# A helical minibinder against a Carboxydothermus flavin reductase domain protein

The starting design was a 68-residue minibinder that laid two helices against a flavin reductase domain protein from Carboxydothermus.

Target sequence: MAKGLNYLANSVALLGYRDREQGNFTTVAWITQVSVKPPMVLVNVAPGRYAYQKIKESGEFTLAILSEEQKEIADFCGKNSGAKVDKIKELNLPVVPGEKVSAPKLTTAIANLECRLVQEIPVGDHIVLVGEVVADDVPNPAKRPLIFHQWKYLD

Starting binder sequence: SAEEDFLLEYNDLIAMMTELAMMYLYYGPGMSKERRAEIINSMKDVAKQIRDALAENPKIVAELIRRQ

Co-folded model of the target and the binder:
């Protein structure tokens, strides 16, 4: 196994998707920008994940970029299945609908990216989801980002 | 269907457990004691969710076993 991989530092986001009345979220850290024009991002998901099935159905998703203060939200959304748990209701998350996509935005996030799925690429044991950013907002630009490094959240 | 709903939940939980197990086995020696304990606790939480999903769907589980 390549132990050096745990030294990649990643932004942490909630992957938002259409589900139930207001949507749902799961926590992701394997995310990055992959294009400037048009603006595009990728997110890696395991193919068995509920979020992937919902995104495959809708063709749309959001990324809510989390701040250091949101570690507990990230933990909860990463360890509970959205198939059983409505995380927005359970945590009373402050959400609004996407402007251009049928997926939720988190109003307390640093920023939200609204994405249309443009490509799925199976790579090893994951699927790379490539999304074009069709709308965004930055409700909390001054907050410090939550970073995942060495398999833990940095302080 | 009830079977489809069960499989969506079950497959999600198995994928989550697989990721946690890989974290612990592959990267565990480089972690603090506190972080390793957090991963174990997360695995316990996911394991409970798996057990609850199985217990809540006994007819579906019995049928899936029969198809083996």
């Amino acid at each position: 196994m390549a132990k050096g991989l745990n030294y990649l530092a990643n932004s942490v986001a909630l992957l938002g998707y259409r589900d139930r009345e207001q949507g749902n979220f799961t926590t992701v850290a394997w995310i990055t920008q992959v294009s400037v024009k048009p603006p595009m991002v990728l997110v890696n998901v395991a193919p068995g994940r509920y979020a992937y099935q919902k995104i495959k159905e809708s063709g749309e998703f959001t990324l809510a970029i989390l701040s250091e203060e949101q570690k507990e939200i990230a933990d909860f959304c990463g360890k509970n299945s959205g198939a059983k748990v409505d995380k927005i209701k359970e945590l009373n998350l402050p959400v609004v609908p996407g402007e251009k996509v049928s997926a939720p935005k988190l109003t307390t996030a640093i920023a939200n990216l609204e994405c249309r799925l443009v490509q799925e690429i199976p790579v090893g044991d994951h699927i790379v989801l490539v999304g074009e950013v069709v709308a965004d907002d930055v409700p909390n630009p001054a907050k410090r980002p939550l970073i995942f490094h060495q398999w833990k959240y940095l302080d | 269907s009830a079977e489809e709903d069960f499989l969506l939940e079950y497959n999600d939980l198995i994928a989550m457990m697989t990721e946690l197990a890989m974290m612990y086995l592959y990267y565990g020696p480089g972690m603090s004691k506190e972080r390793r304990a957090e991963i174990i606790n997360s695995m316990k939480d996911v394991a409970k969710q798996i057990r609850d999903a199985l217990a809540e769907n006994p007819k579906i589980v019995a049928e899936l076993i029969r198809r083996q």

The binder's first helix ran across the target's Gly48–Tyr50 and Lys79–Lys84 segments and continued toward Trp151 and the target's N-terminus. Its second helix reached the target's Lys79, Lys84 and Trp151. All structures and outcomes here were computed, with a prediction of the interface standing in for any laboratory measurement.

## The first helix and the Arg49 and Ser81 loops

The first design combined p.Glu9Asp and p.Met16Val. The binder's Glu9 had rested against the target's Ala83 and Lys84, and Met16 against Arg49, Lys79, Asn80 and Ser81. Predicted affinity was far lower than for the starting design, and no reliable binding mode emerged. Both mutations shortened a contacting side chain, and valine is a poorer helix former, so lost reach or helical stability may have been responsible.

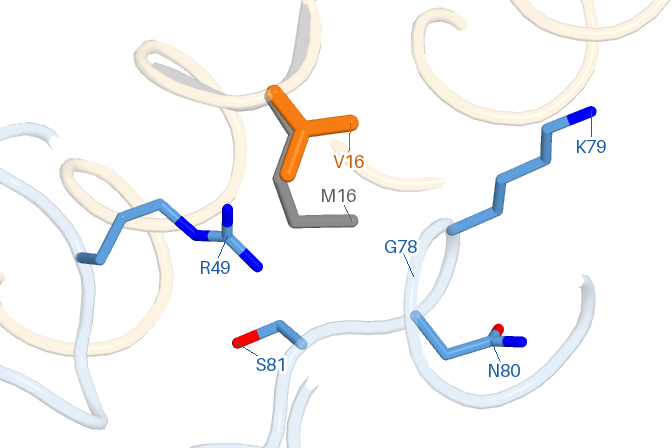
The p.Met16Val site with the target's Arg49 and Gly78–Ser81; in the close-ups, old side chains are gray, new ones orange and target residues blue. Here and below, any dashes link polar atoms that lie close in one sampled model; the text follows the consensus of the predictions, so the two can differ.

The next design carried p.Leu8Phe, p.Glu19Arg and p.Glu56Lys. Leu8 had lain against the target's Tyr50 and Gln53, Glu19 had grazed Arg49, and Glu56 had formed a salt bridge with Lys84. The set was predicted to be strongly deleterious, leaving the binder's placement uncertain. Two acids had become bases near positive target residues, which suggested repulsion, although the bulkier phenylalanine could also have contributed.

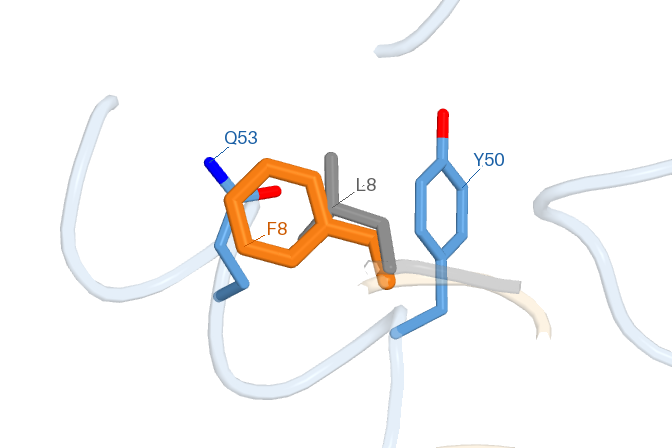
The p.Leu8Phe site with the target's Tyr50 and Gln53.

The mutation p.Asp12Leu was tested alone. Asp12 had nestled among the target's Arg49, Tyr50 and Ser81, forming a salt bridge with Arg49 and hydrogen bonds to Ser81 and the Tyr50 backbone, while its own backbone bonded to Gly48. This design was predicted to bind far worse and had no dependable pose. Leucine is similar in shape but uncharged and unable to make side-chain hydrogen bonds, so the site apparently depended on the carboxylate. The starting design remained the best design so far.

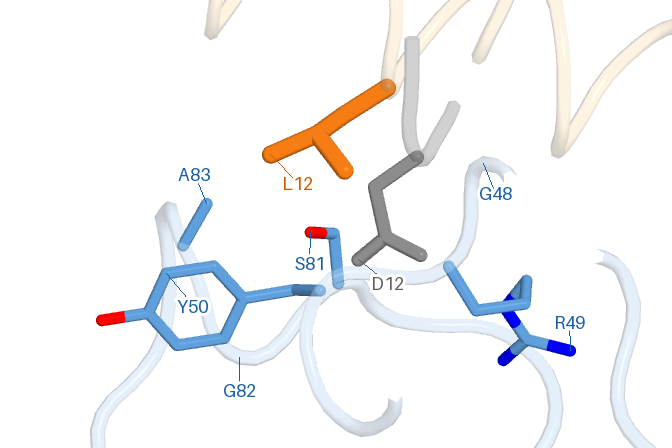
The p.Asp12Leu site with the target's Gly48–Tyr50 and Ser81–Ala83.

## The second helix, Trp151 and Lys79

Another design paired p.Arg35Thr with p.Ser42Asp. Arg35 had hydrogen-bonded to the backbone of the target's Trp151, and Ser42 had only brushed Lys79. The pair was predicted to be beneficial and was carried forward. Thr35 packed against Trp151, while Asp42 lay against Lys79 and took over its salt bridge from the binder's Asp45. The binder's Tyr27 left Trp151, gaining contacts with the target's Ala2 and Leu5 and a backbone hydrogen bond to Asn6. Either the compact threonine or the new charge pair could have explained the gain.

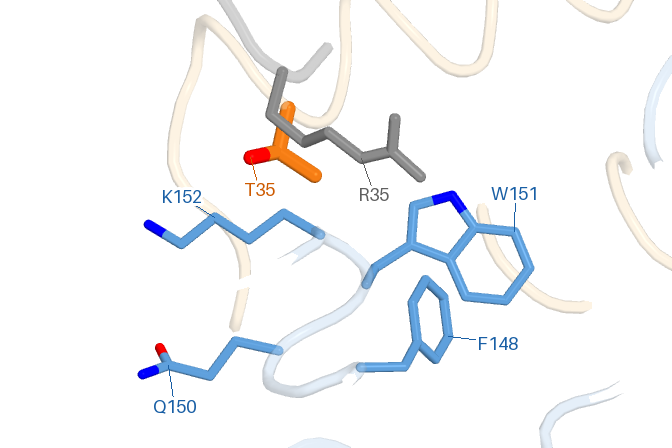
The p.Arg35Thr site with the target's Phe148 and Gln150–Lys152.

On that background, p.Glu38Lys reversed the charge of a residue with no stable target contact. Predicted affinity was higher, making this the best design so far. Lys38 formed a salt bridge with the target's Asp75; the binder's Asp45 regained its bridge to Lys79, and Asp42 no longer packed there. Replacing an acid with a base near Asp75 probably turned an unfavorable charge relationship into an attractive one.

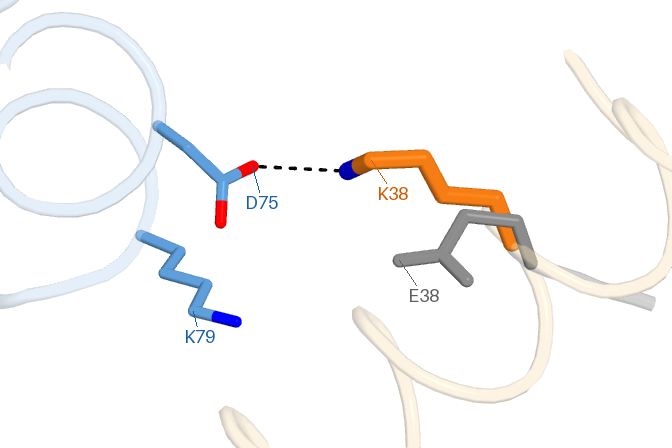
The p.Glu38Lys site with the target's Asp75 and Lys79.

Next came p.Met22Lys, p.Leu25Tyr and p.Asp45Ser together. Neither Met22 nor Leu25 had touched the target consistently, whereas Asp45 had been paired with its Lys79. The combination was predicted to be helpful, and all three mutations were kept in the best design so far. Lys22 made a salt bridge with the target's Asp125, Tyr25 made no lasting contact, and Ser45 scarcely reached Lys79. The new bridge was a plausible source of the gain, but it was never tested separately.

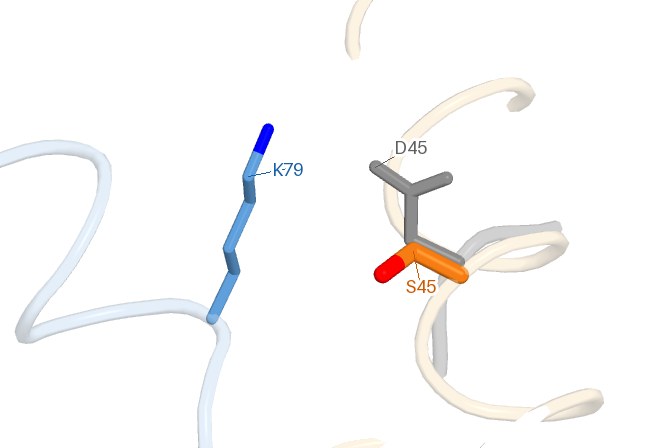
The p.Asp45Ser site with the target's Lys79.

## The two ends of the interface

The mutation p.Tyr27Phe removed the hydroxyl from a binder ring that lay against the target's Ala2, Leu5 and Asn6. It was predicted to be neutral and was not retained. Phe27 touched the same residues, suggesting that the hydroxyl added little to the ring's packing.

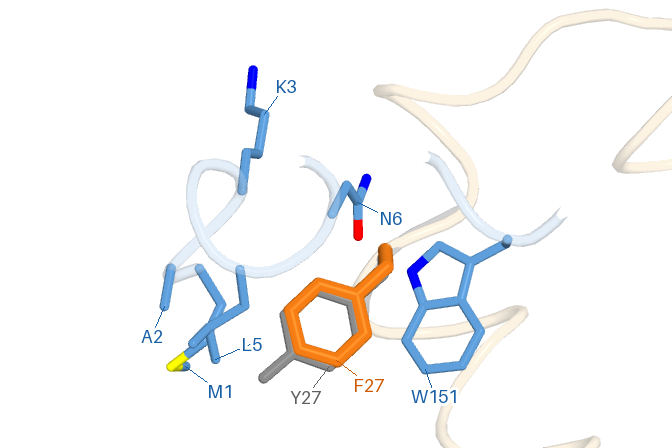
The p.Tyr27Phe site with the target's Met1–Lys3, Leu5, Asn6 and Trp151.

At the opposite end, a design combined p.Glu9Gln, p.Asp12Tyr and p.Glu56Leu. Glu9 had touched the target's Ala83 and Lys84, Asp12 had linked Arg49, Tyr50 and Ser81, and Glu56 had paired with Lys84. Predicted affinity fell steeply, no convincing complex was obtained, and the design was discarded. Three acids had disappeared from a positively charged region. Given the leucine result, losing Asp12 might have sufficed.

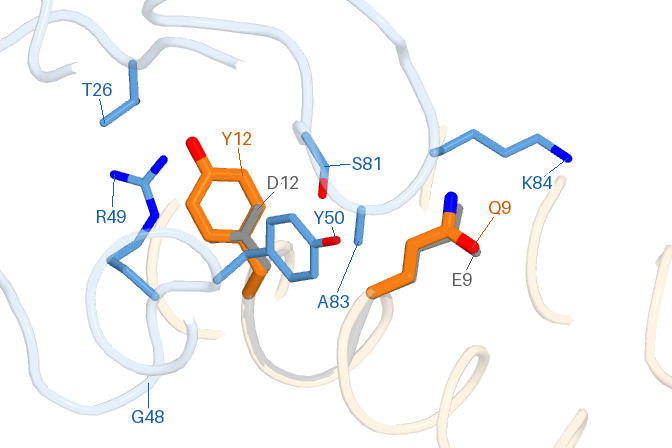
The p.Asp12Tyr and p.Glu9Gln sites, overlaid on the earlier design's pose, with target residues including Arg49, Tyr50, Ser81 and Lys84.

The mutations p.Leu8Lys, p.Tyr26Phe and p.Thr35Phe spanned both ends. Leu8 had contacted the target's Tyr50 and Gln53, Tyr26 its Met1, and Thr35 its Trp151. This design was predicted to bind much worse and was set aside. Lys8 kept only Tyr50, Phe26 lost Met1, and Phe35 spread across Phe148, Trp151 and Lys152. Elsewhere, the binder's Glu19 met Ala46 and Tyr27 met Trp151, but Asp12 lost its backbone bond to Gly48. The larger ring may have shifted the binder, or the lost packing may have mattered more; the broader contact at position 35 did not rescue the design.

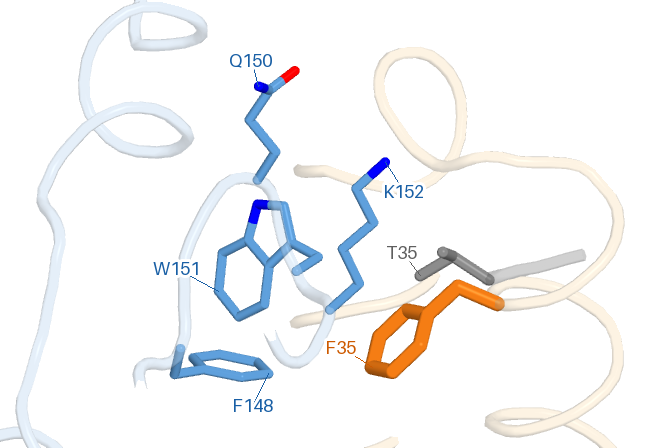
The p.Thr35Phe site with the target's Phe148 and Gln150–Lys152.

The single mutation p.Glu56Gly removed the side chain paired with the target's Lys84. It was predicted to be harmless, though without benefit, and Glu56 stayed. Gly56 made no persistent contact, and the binder's Tyr27 touched Trp151 again. This peripheral salt bridge seemed dispensable, making its loss an unlikely explanation for the earlier declines.

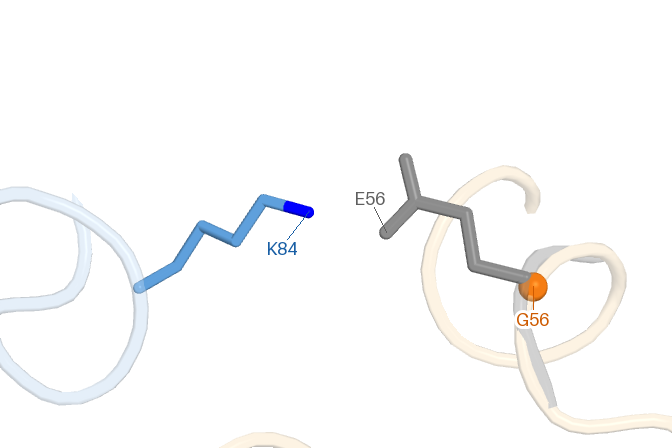
The p.Glu56Gly site with the target's Lys84.

## The first helix from Gly48 to Trp151

A further design carried p.Ala15Asn, p.Met16Gln and p.Glu56Trp. Ala15 had sat against the target's Gly48 and Arg49, Met16 between Arg49 and Lys79–Ser81, and Glu56 beside Lys84. The mutations were predicted to be severely harmful, gave no trustworthy pose and were dropped. Asparagine may have crowded a close approach, and glutamine may have been too polar to replace methionine. An effect of the bulky tryptophan could not be excluded.

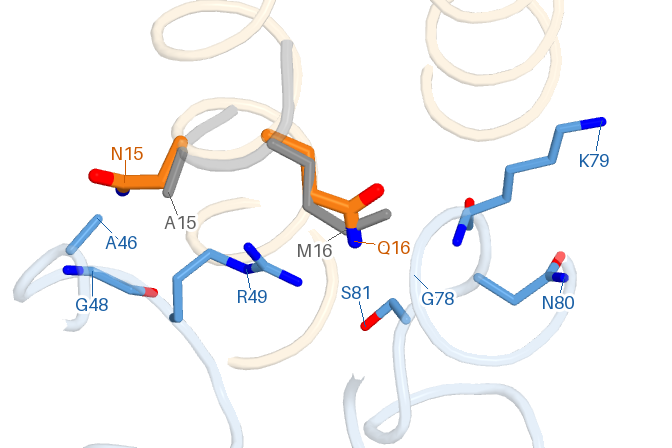
The p.Met16Gln and p.Ala15Asn sites with the target's Ala46, Gly48, Arg49 and Gly78–Ser81.

The pair p.Leu13Ala and p.Met31Leu altered residues that had rested on the target's Ser81 and Trp151, respectively. Predicted affinity was essentially unchanged, and neither was adopted. Ala13 lost its contact, while Leu31, in the binder's loop, touched Asn6, Gln150 and Trp151. The binder's Tyr27 gained Lys3, and Asp12 lost its backbone bond to Gly48. Either these changes were minor, or gains and losses offset each other.

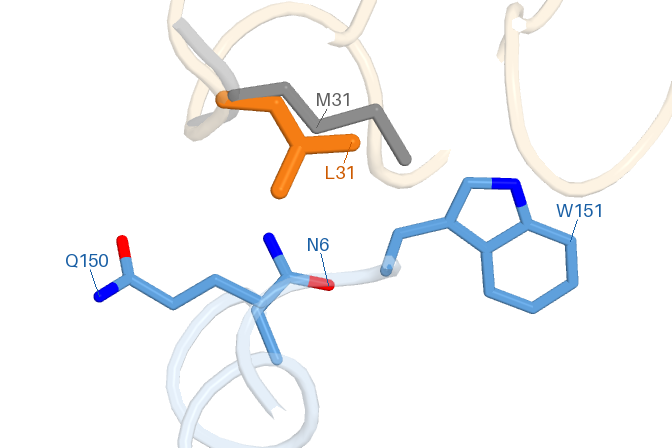
The p.Met31Leu site with the target's Asn6, Gln150 and Trp151.

Then p.Met23Arg was combined with p.Ala37Leu and p.Ala53Leu. Met23 had packed against the target's Trp151, and neither alanine had made a steady contact. The combination was predicted to be neutral and was not kept. Arg23 still lay on Trp151, the binder's Tyr27 traded Ala2 for Trp151, and both leucines stayed clear of the target, probably explaining why their bulk brought nothing.

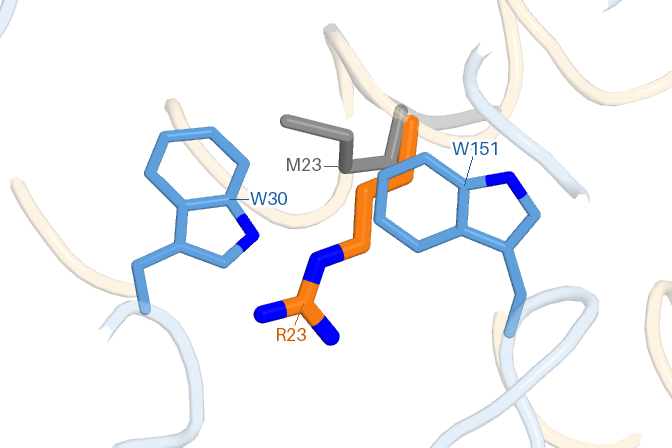
The p.Met23Arg site in the triple mutant, with the target's Trp30 and Trp151.

Tested alone, p.Met23Arg again replaced the methionine on the target's Trp151. The design was predicted to bind about as well as the best design so far, which kept Met23. Arginine preserved the contact, and Tyr27 shifted as before. Its long side chain can lie along an aromatic ring, which may explain why it could substitute for methionine.

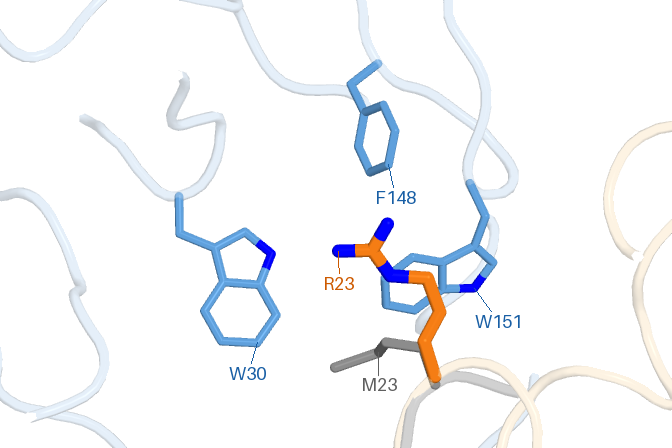
The p.Met23Arg site in the single mutant, with the target's Trp30, Phe148 and Trp151.

## The Gly48–Tyr50 segment and its neighbors

The mutation p.Asn11Ser shortened a binder residue that had only skimmed the target's Gly48. It was predicted to be neutral and was not carried forward. Ser11 hydrogen-bonded to the Gly48 backbone, but such a bond may merely have replaced one with water.

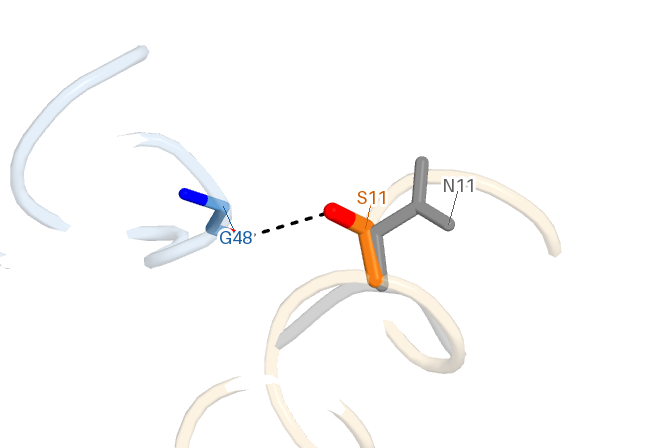
The p.Asn11Ser site with the target's Gly48.

Another design joined p.Asp12Tyr, p.Leu13Thr and p.Thr35Glu. Asp12 had bonded to the target's Gly48–Tyr50 segment and Ser81, Leu13 had touched Ser81, and Thr35 had rested on Trp151. Predicted affinity was drastically lower, the binder could not be placed with confidence, and the design was rejected. Loss of the Asp12 carboxylate was again the likeliest cause, although the other mutations were not isolated.

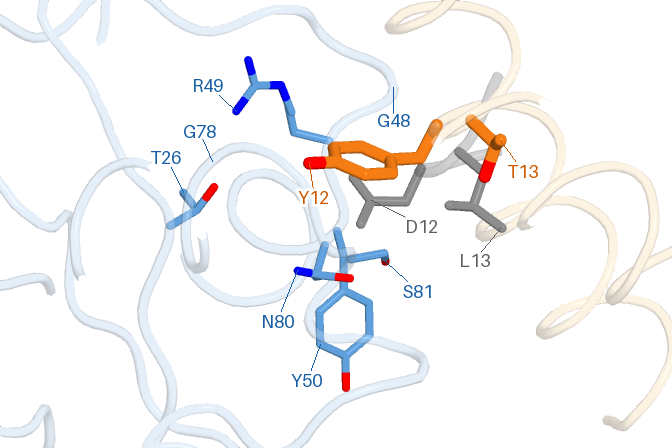
The p.Asp12Tyr and p.Leu13Thr sites with target residues including Gly48–Tyr50, Asn80 and Ser81.

## What the target favors in a binder

The best design overall carried p.Met22Lys, p.Leu25Tyr, p.Arg35Thr, p.Glu38Lys, p.Ser42Asp and p.Asp45Ser. It was predicted to bind far better than the starting design, with a confidently modelled interface.

Final binder sequence: SAEEDFLLEYNDLIAMMTELAKMYYYYGPGMSKETRAKIINDMKSVAKQIRDALAENPKIVAELIRRQ

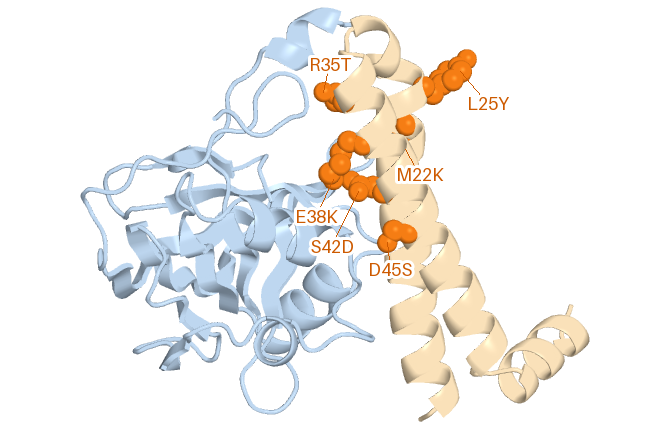
The whole final complex, with the target pale blue, the binder pale orange and side chains that differ from the start as orange spheres.

Above all, the predictions favored aspartate at binder position 12, engaging the target's Arg49, Tyr50 and Ser81. They also favored keeping its surroundings: nonpolar Leu8 and Met16, small Ala15 and acidic Glu9. That evidence was weaker, because those positions changed only alongside others.

Further along, the predictions favored lysine at binder position 38, facing the target's Asp75, and less certainly at position 22, facing Asp125. Around Trp151 and the target's N-terminus, they accepted threonine at binder position 35, methionine or arginine at 23, methionine or leucine at 31, and tyrosine or phenylalanine at 27. The binder's Glu56 appeared optional. Its Asp42 ended up near the like-charged Asp75 of the target, so its own value remained uncertain.

The predictions argued most clearly against leucine or tyrosine in place of Asp12. More tentatively, they disfavored shortened or polar replacements for Met16, a bulky ring at position 35, and added positive charge facing the target's Arg49.